Interviewer: The binder covers a largely hydrophobic patch of strands, bordered by loops bearing prolines and acidic residues, on a DUF5640 domain-containing protein from Dyadobacter.

The target sequence, possibly one domain of that protein, is: MKVKYLLTMILALTIFAVAAKDLKTANDLIGTWKYTVSNVPPEYETGVMTFEEKDNKTTGYLGQQERMEMKELTVDQGKVTFKLDFQGGILTVTMTQDGDKLSGTIVSQDGEFPITAVKEPAK

The starting binder, a nanobody, is: EVQLLESGGGEVQPGGSLRLSCAASGFTISTAPMSWYRQAPGKQREWVSVIYSDGSTYYAESVKGRFTISRDNAKNTLYLQMSSLRAEDTAVYYCAKLQIGRHIALPGYWGQGTLVTVKP

Predicted structure:
């Protein structure tokens, strides 16, 4: 058997595994998440993030009433990145998904702040 | 440019009192939420107290009833009156100007800190 065919099979399985992981991660992300930001006043320590699928595209929101849409949301192999408008600037949020948990950082002009989230159970 | 300068730290016996000051420049202190944070040796920085523009105040559970946040708008200065001090209050205390969004808050500017040591 030629080595060429073996390498082609290995590559195809690798591509399929990566593609399957991406789809599963995107699907697992959909839903409502309770996020936590430390070292802020109590009323801002927790909040809600929601991820939805519209027209084969993932859309994200912060809050429950008067939700803010996440800008430039990307989801790649469990890495979730988006931007938020924030009083005269932009926040960049980067998180890694591990099952029903998200963890990462919020980057602003004035520093980096940790953020975590836990997926809320479906009804 | 926003600047915050803390002072008033020092050594104190358990049960003692200290008043920390934070002189602000580059903005009017009454127009922004202002907070105190602290960082004990080997620990992460933690929130202590906030005063909002409308004068309302809030405290971490660990300091309620012992610490009072206030400000003097004429001097553009934030204060933290600490009493009944305990060993676990030993930390570097930081003044911070908060930035409050609709859904999320972040500290925007920090002072250099002032050390409070409560002797055993």
């Amino acid at each position: 058997m030629k080595v060429k065919y073996l390498l082609t099979m290995i590559l195809a399985l690798t591509i399929f595994a990566v593609a399957a992981k991406d789809l599963k991660t995107a699907n697992d992300l959909i839903g409502t998440w309770k996020y936590t930001v430390s070292n802020v006043p109590p009323e801002y320590e927790t909040g809600v993030m929601t991820f939805e699928e519209k027209d084969n595209k993932t859309t994200g929101y912060l809050g429950q009433q008067e939700r803010m849409e996440m800008k430039e949301l990307t989801v790649d192999q469990g890495k979730v990145t988006f931007k938020l408008d924030f009083q005269g600037g932009i926040l960049t949020v980067t998180m890694t998904q591990d099952g029903d948990k998200l963890s990462g950082t919020i980057v602003s002009q004035d520093g980096e702040f940790p953020i975590t989230a836990v997926k809320e159970p479906a009804k | 440019e926003v600047q915050l300068l803390e002072s008033g730290g020092g050594e104190v016996q358990p049960g003692g009192s200290l008043r920390l000051s934070c002189a602000a420049s580059g903005f009017t202190i009454s127009t922004a939420p202002m907070s105190w944070y602290r960082q004990a040796p080997g620990k992460q920085r933690e929130w202590v107290s906030v005063i909002y523009s409308d004068g309302s105040t809030y405290y971490a559970e660990s300091v309620k009833g012992r610490f009072t946040i206030s400000r003097d708008n004429a001097k553009n200065t934030l204060y933290l009156q600490m009493s009944s001090l305990r060993a676990e209050d030993t930390a570097v205390y930081y003044c911070a100007k908060l930035q409050i969004g609709r859904h999320i808050a972040l500290p925007g500017y920090w002072g250099q800190g002032t050390l409070v040591t409560v002797k055993p």

How do they meet?

Designer: Mainly through the binder's CDR3, with help from CDR2 and the framework. All structures here are computed, and each substitution's effect is inferred from a model's assessment of the interface, not measured. Numbering runs sequentially along each chain, without an antibody scheme.

Interviewer: What do I100→V and H103→F, both in CDR3, do?

Designer: Predicted affinity is higher, and this variant becomes the baseline. Like isoleucine, V100 rests against target Y44 and hydrogen bonds through its backbone to target Q87. F103 loses histidine's hydrogen bond to the target's E66 backbone but stays against L62, G63 and M68. A nonpolar ring may suit that greasy spot better, though neither substitution is tested alone.

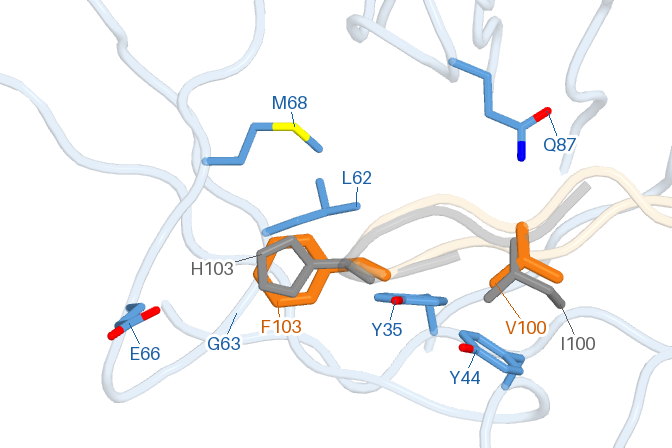
I100→V and H103→F with target Y44, L62, G63, M68 and Q87, showing old side chains in gray, new ones in orange and target residues in blue. Here and below, any dashes link polar atoms that lie close in one sampled model; a bond that most other predictions lack is treated as absent in the text.

Interviewer: What about G101→K in the same loop?

Designer: By the model, it is less likely to bind, so glycine stays. Glycine only grazes the target, whereas lysine lies against target M68 and F86 and hydrogen bonds to the backbone of D85. However, binder F103 loses its backbone hydrogen bond to target Y35. Making room for a side chain may shift the loop at a neighbor's expense.

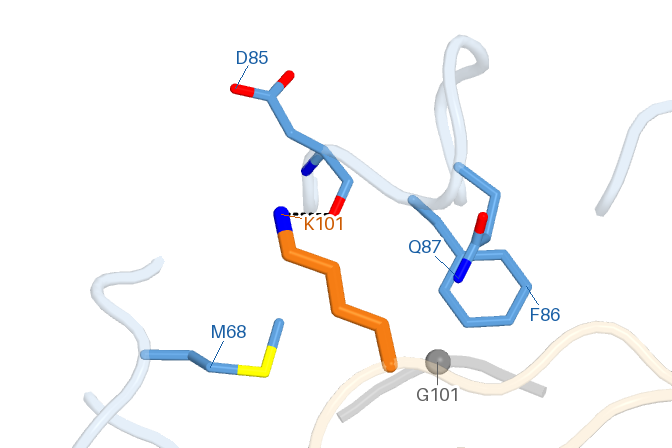
G101→K with target M68, D85, F86 and Q87.

Interviewer: And L98→P, near the start of CDR3?

Designer: Predicted affinity is far lower, and the baseline stands. Leucine sits against target P41, while the proline variant cannot be placed reliably on the target. Proline restricts the backbone and lacks an amide hydrogen, so it may distort the base of the loop as well as removing leucine's packing.

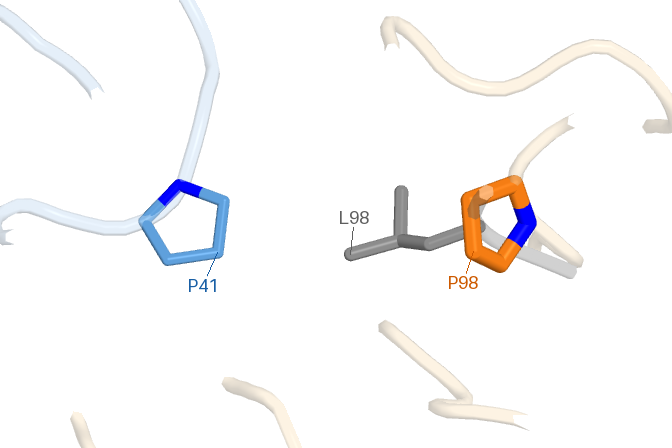
L98→P beside target P41, with the variant overlaid on the baseline's pose.

Interviewer: How does V50→M in CDR2 fare?

Designer: The model makes it less likely to bind, so valine remains. Both side chains touch target P41, but with methionine, binder Y52 loses its hydrogen bond and packing with target E43. The longer side chain may displace that neighbor, and a new backbone hydrogen bond from binder G101 to target Y44 apparently does not compensate.

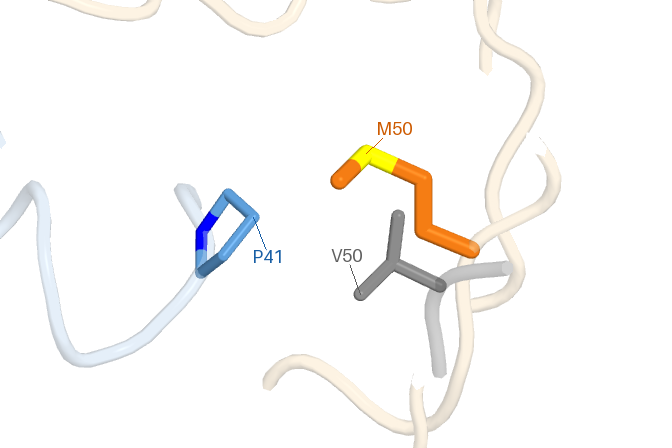
V50→M beside target P41.

Interviewer: What happens with G108→F and Y109→K, at the end of CDR3?

Designer: Predicted affinity is about the same, and neither is carried forward. Both original residues only brush target D110, as does the new phenylalanine. Lysine forms a salt bridge with it. Meanwhile, binder Q99 gains a hydrogen bond to target Q87 and binder V100 loses one. The salt bridge may gain little over leaving those charges in water.

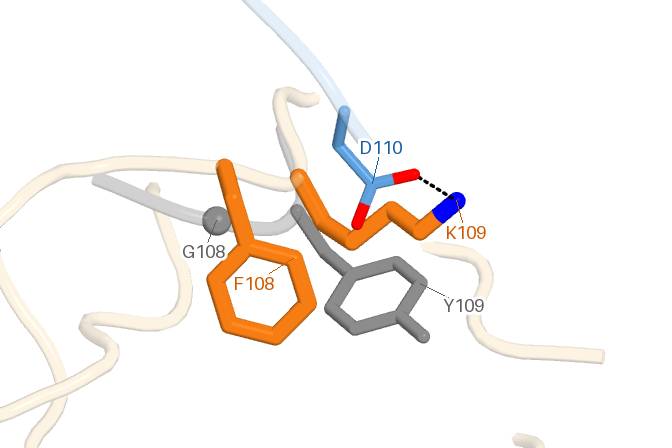
G108→F and Y109→K beside target D110.

Interviewer: How about V100→L with I104→R in CDR3?

Designer: This variant is far less likely to bind, by the model, and is set aside. In the baseline, V100 meets target Y44, and I104 nestles among target L62, F86 and L91. The variant has no dependable bound arrangement. Burying arginine's charge among nonpolar residues is a plausible cause, but the leucine could contribute too.

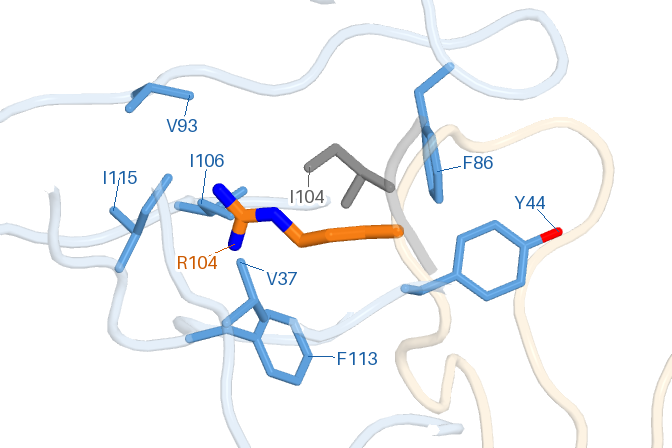
I104→R overlaid on the baseline's pose, with target V37, Y44, F86, I106 and F113.

Interviewer: What does Q99→K do in CDR3?

Designer: It gives higher predicted affinity and joins the baseline. Glutamine lies against target F86 and Q87 and hydrogen bonds to target D110. Lysine preserves the packing and turns that bond into a salt bridge, while binder R102 gains a hydrogen bond to the target's E66 backbone. A long carbon chain with a positive tip seems well matched to an aromatic ring beside an acid.

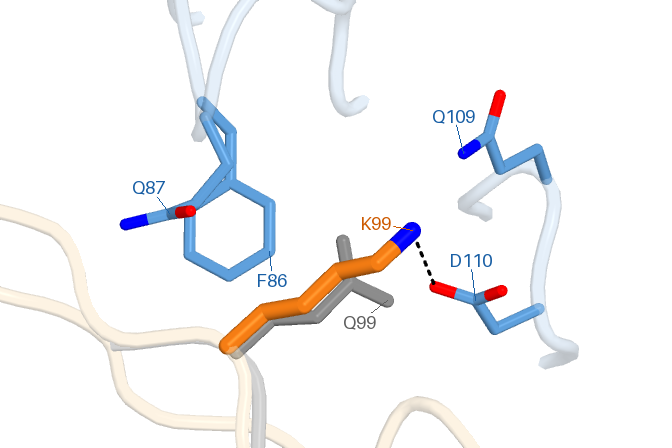
Q99→K with target F86, Q87, Q109 and D110.

Interviewer: And the CDR3 pair R102→Q and L106→V?

Designer: Predicted affinity is much lower, so both are dropped. Arginine's salt bridge and hydrogen bond with target E66 give way to a glancing touch from glutamine. The shorter valine still meets target F86 and F113 but no longer reaches L91. Either the lost charge pairing or the reduced packing could be responsible, or both.

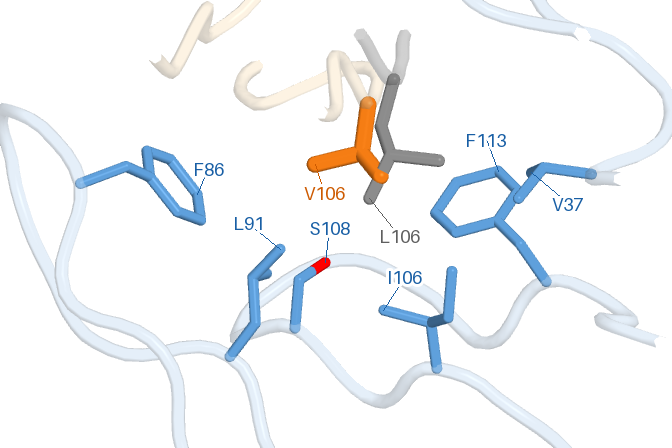
Binder L106→V with target F86, L91, I106 and F113.

Interviewer: What comes of I104→Y and P107→A, also in CDR3?

Designer: The model rates this variant far less likely to bind, leaving the baseline unchanged. There, I104 contacts target Y35, L62, F86 and L91, and P107 leans on target F113. The variant's placement is too uncertain to read new contacts. Tyrosine may bury a hydroxyl without a partner, and alanine may loosen a loop that proline holds in shape.

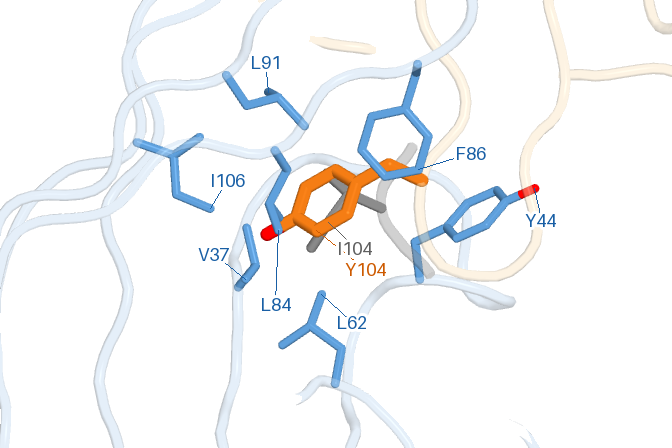
I104→Y with target V37, L62, L84, F86 and L91.

Interviewer: What about K99→E with G101→A in that loop?

Designer: Predicted affinity is far lower, and neither is kept. Glutamate still touches target F86 but loses the salt bridge to target D110, which it probably repels. Alanine adds packing against target M68 and F86, yet binder V100 and R102 lose hydrogen bonds to target Q87 and E66, respectively. The charge reversal is a likely culprit, though it is not isolated.

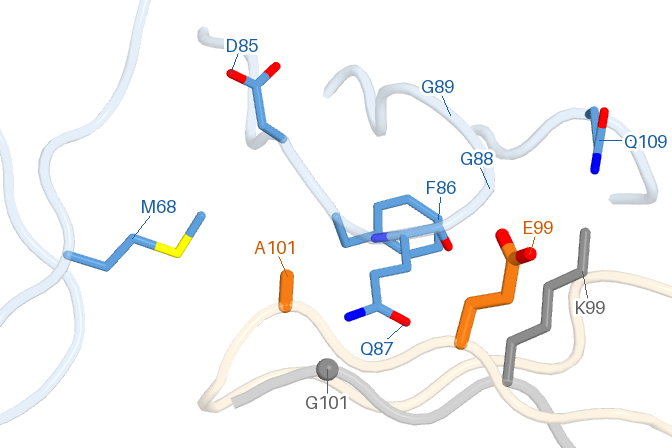
K99→E and G101→A with target M68, D85, F86 and Q87.

Interviewer: How do G101→L and A105→L in CDR3 compare with the baseline?

Designer: That variant is less likely to bind, according to the model, so the baseline holds. L101 reaches target M68 and F86, and L105 adds target P41 to alanine's contact with Y44. These gains do not explain the outcome. One possibility is that the loop needs glycine's backbone freedom at 101.

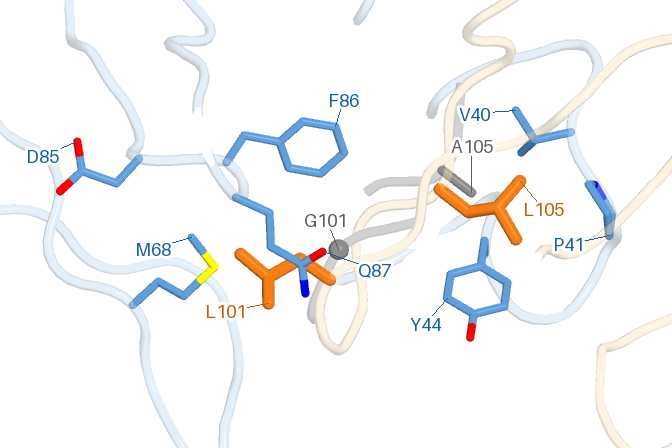
G101→L and A105→L with target P41, Y44, M68 and F86.

Interviewer: And K99→T with G108→P, toward opposite ends of CDR3?

Designer: Much lower predicted affinity rules that pair out. The model finds no convincing placement for it. Threonine is too short to mimic lysine and cannot form its salt bridge with target D110. G108 hardly contacts the target, so any harm from proline there may come through the shape of the backbone.

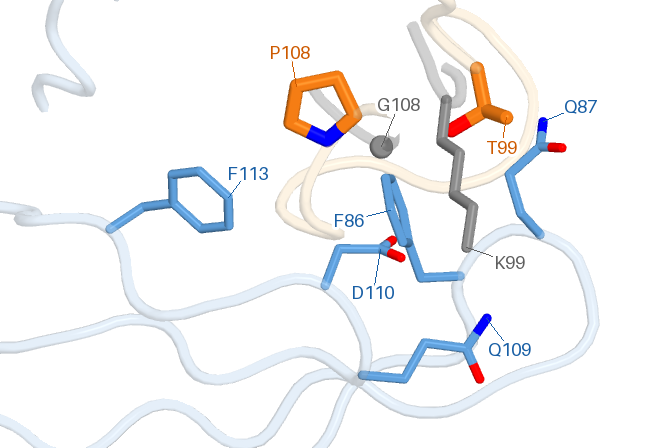
K99→T and G108→P overlaid on the baseline's pose, with target F86, Q87, D110 and F113.

Interviewer: What do I104→F and A105→I do in the middle of CDR3?

Designer: Together they make the design more likely to bind, by the model, and both enter the baseline. On the target, F104 keeps Y35 and L91, gives up L62 and F86, and reaches V37, L84, I106 and I115. Binder I105 retains target Y44 and adds V40 and P41. Larger nonpolar side chains seem to fill this surface better, although the credit cannot be divided. Unlike the arginine and tyrosine tried at 104, phenylalanine brings no polar group to bury.

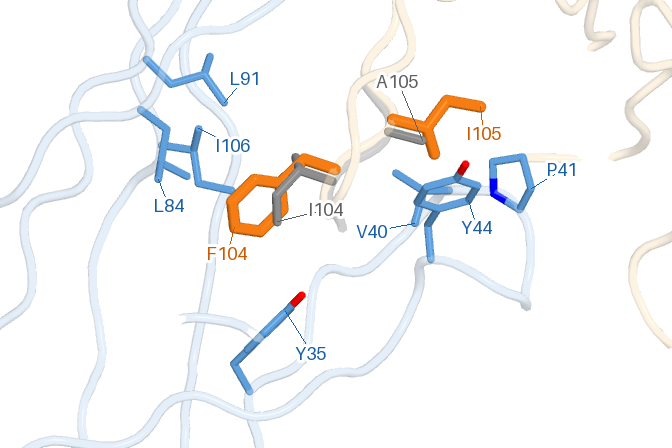
I104→F and A105→I with target Y35, V40, P41, Y44, L84, L91 and I106.

Interviewer: What about V50→T in CDR2 with L106→I in CDR3?

Designer: Predicted affinity is lower, so neither is adopted. Threonine keeps valine's contact with target P41 but brings a hydroxyl to a nonpolar ring. The binder's new isoleucine holds on to target F86 and F113 and loses L91, just as valine does at that position. Leucine's shape may matter for reaching it.

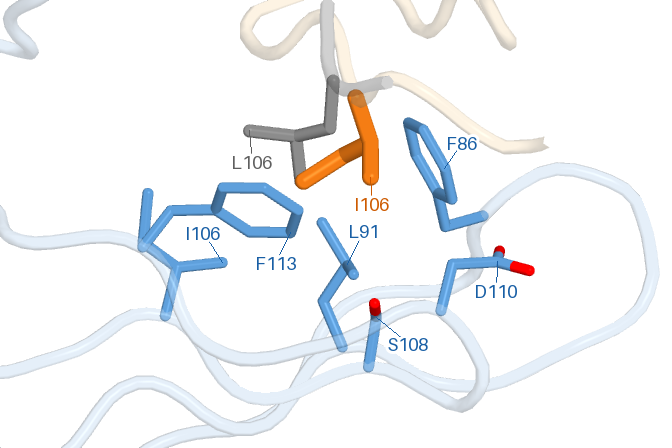
Binder L106→I with target F86, L91, I106 and F113.

Interviewer: And Y52→F in CDR2 with P107→E in CDR3?

Designer: By the model, this variant is far less likely to bind, and the baseline stays. No trustworthy complex emerges. Phenylalanine lacks the hydroxyl that tyrosine can offer target E43, and glutamate puts a charge where proline rests on target F113. Either could be costly.

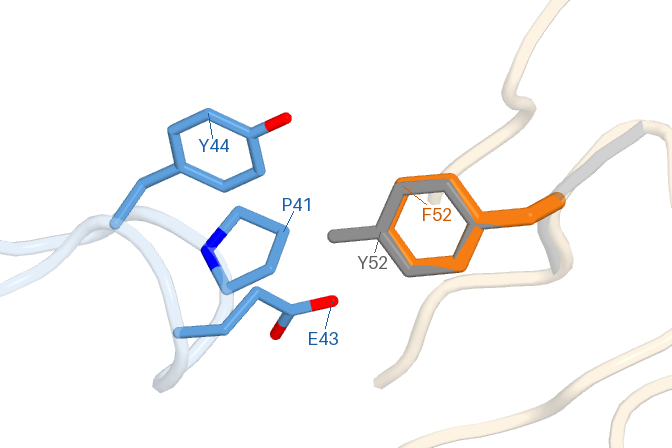
Y52→F overlaid on the baseline's pose, with target P41, E43 and Y44.

Interviewer: Which design comes out best overall?

Designer: The one carrying Q99→K, I100→V, H103→F, I104→F and A105→I. Its predicted affinity is far higher than the starting design's, and its interface is modelled with confidence.

Its sequence is: EVQLLESGGGEVQPGGSLRLSCAASGFTISTAPMSWYRQAPGKQREWVSVIYSDGSTYYAESVKGRFTISRDNAKNTLYLQMSSLRAEDTAVYYCAKLKVGRFFILPGYWGQGTLVTVKP

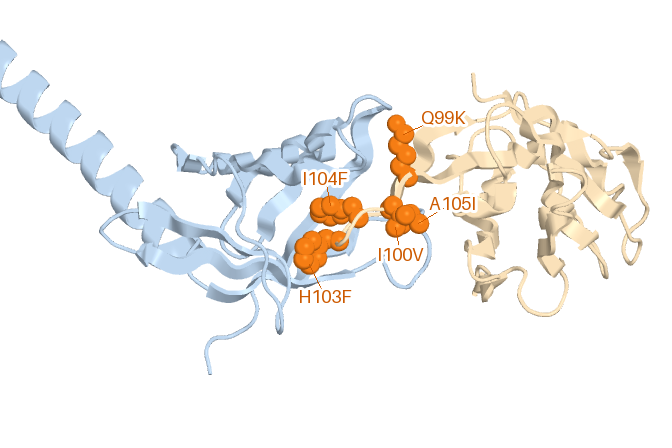
The final complex, with the target in pale blue, the binder in pale orange and side chains that differ from the start as orange spheres.

Interviewer: So what does this target want from a binder?

Designer: The predictions favor a nonpolar CDR3 stretch across the target's hydrophobic patch: phenylalanines at 103 and 104, isoleucine at 105, leucine at 106 and proline at 107. Around it, they favor partners for the target's acidic loops, most clearly binder K99 for D110, with R102 near E66 and Y52 at E43. Binder W47, V50 and L98 gather around target P41, while binder V100 meets target Y44 and Q87.

They disfavor proline at binder position 98, methionine at 50 and the replacements tried for G101, even though those add contacts. Paired substitutions also suggest avoiding polar groups at 104, beta-branched residues at 106, and the loss of P107 or the positive charge at 99. Added bulk seems to help predicted binding where it fills nonpolar space without disturbing the loop or its hydrogen bonds.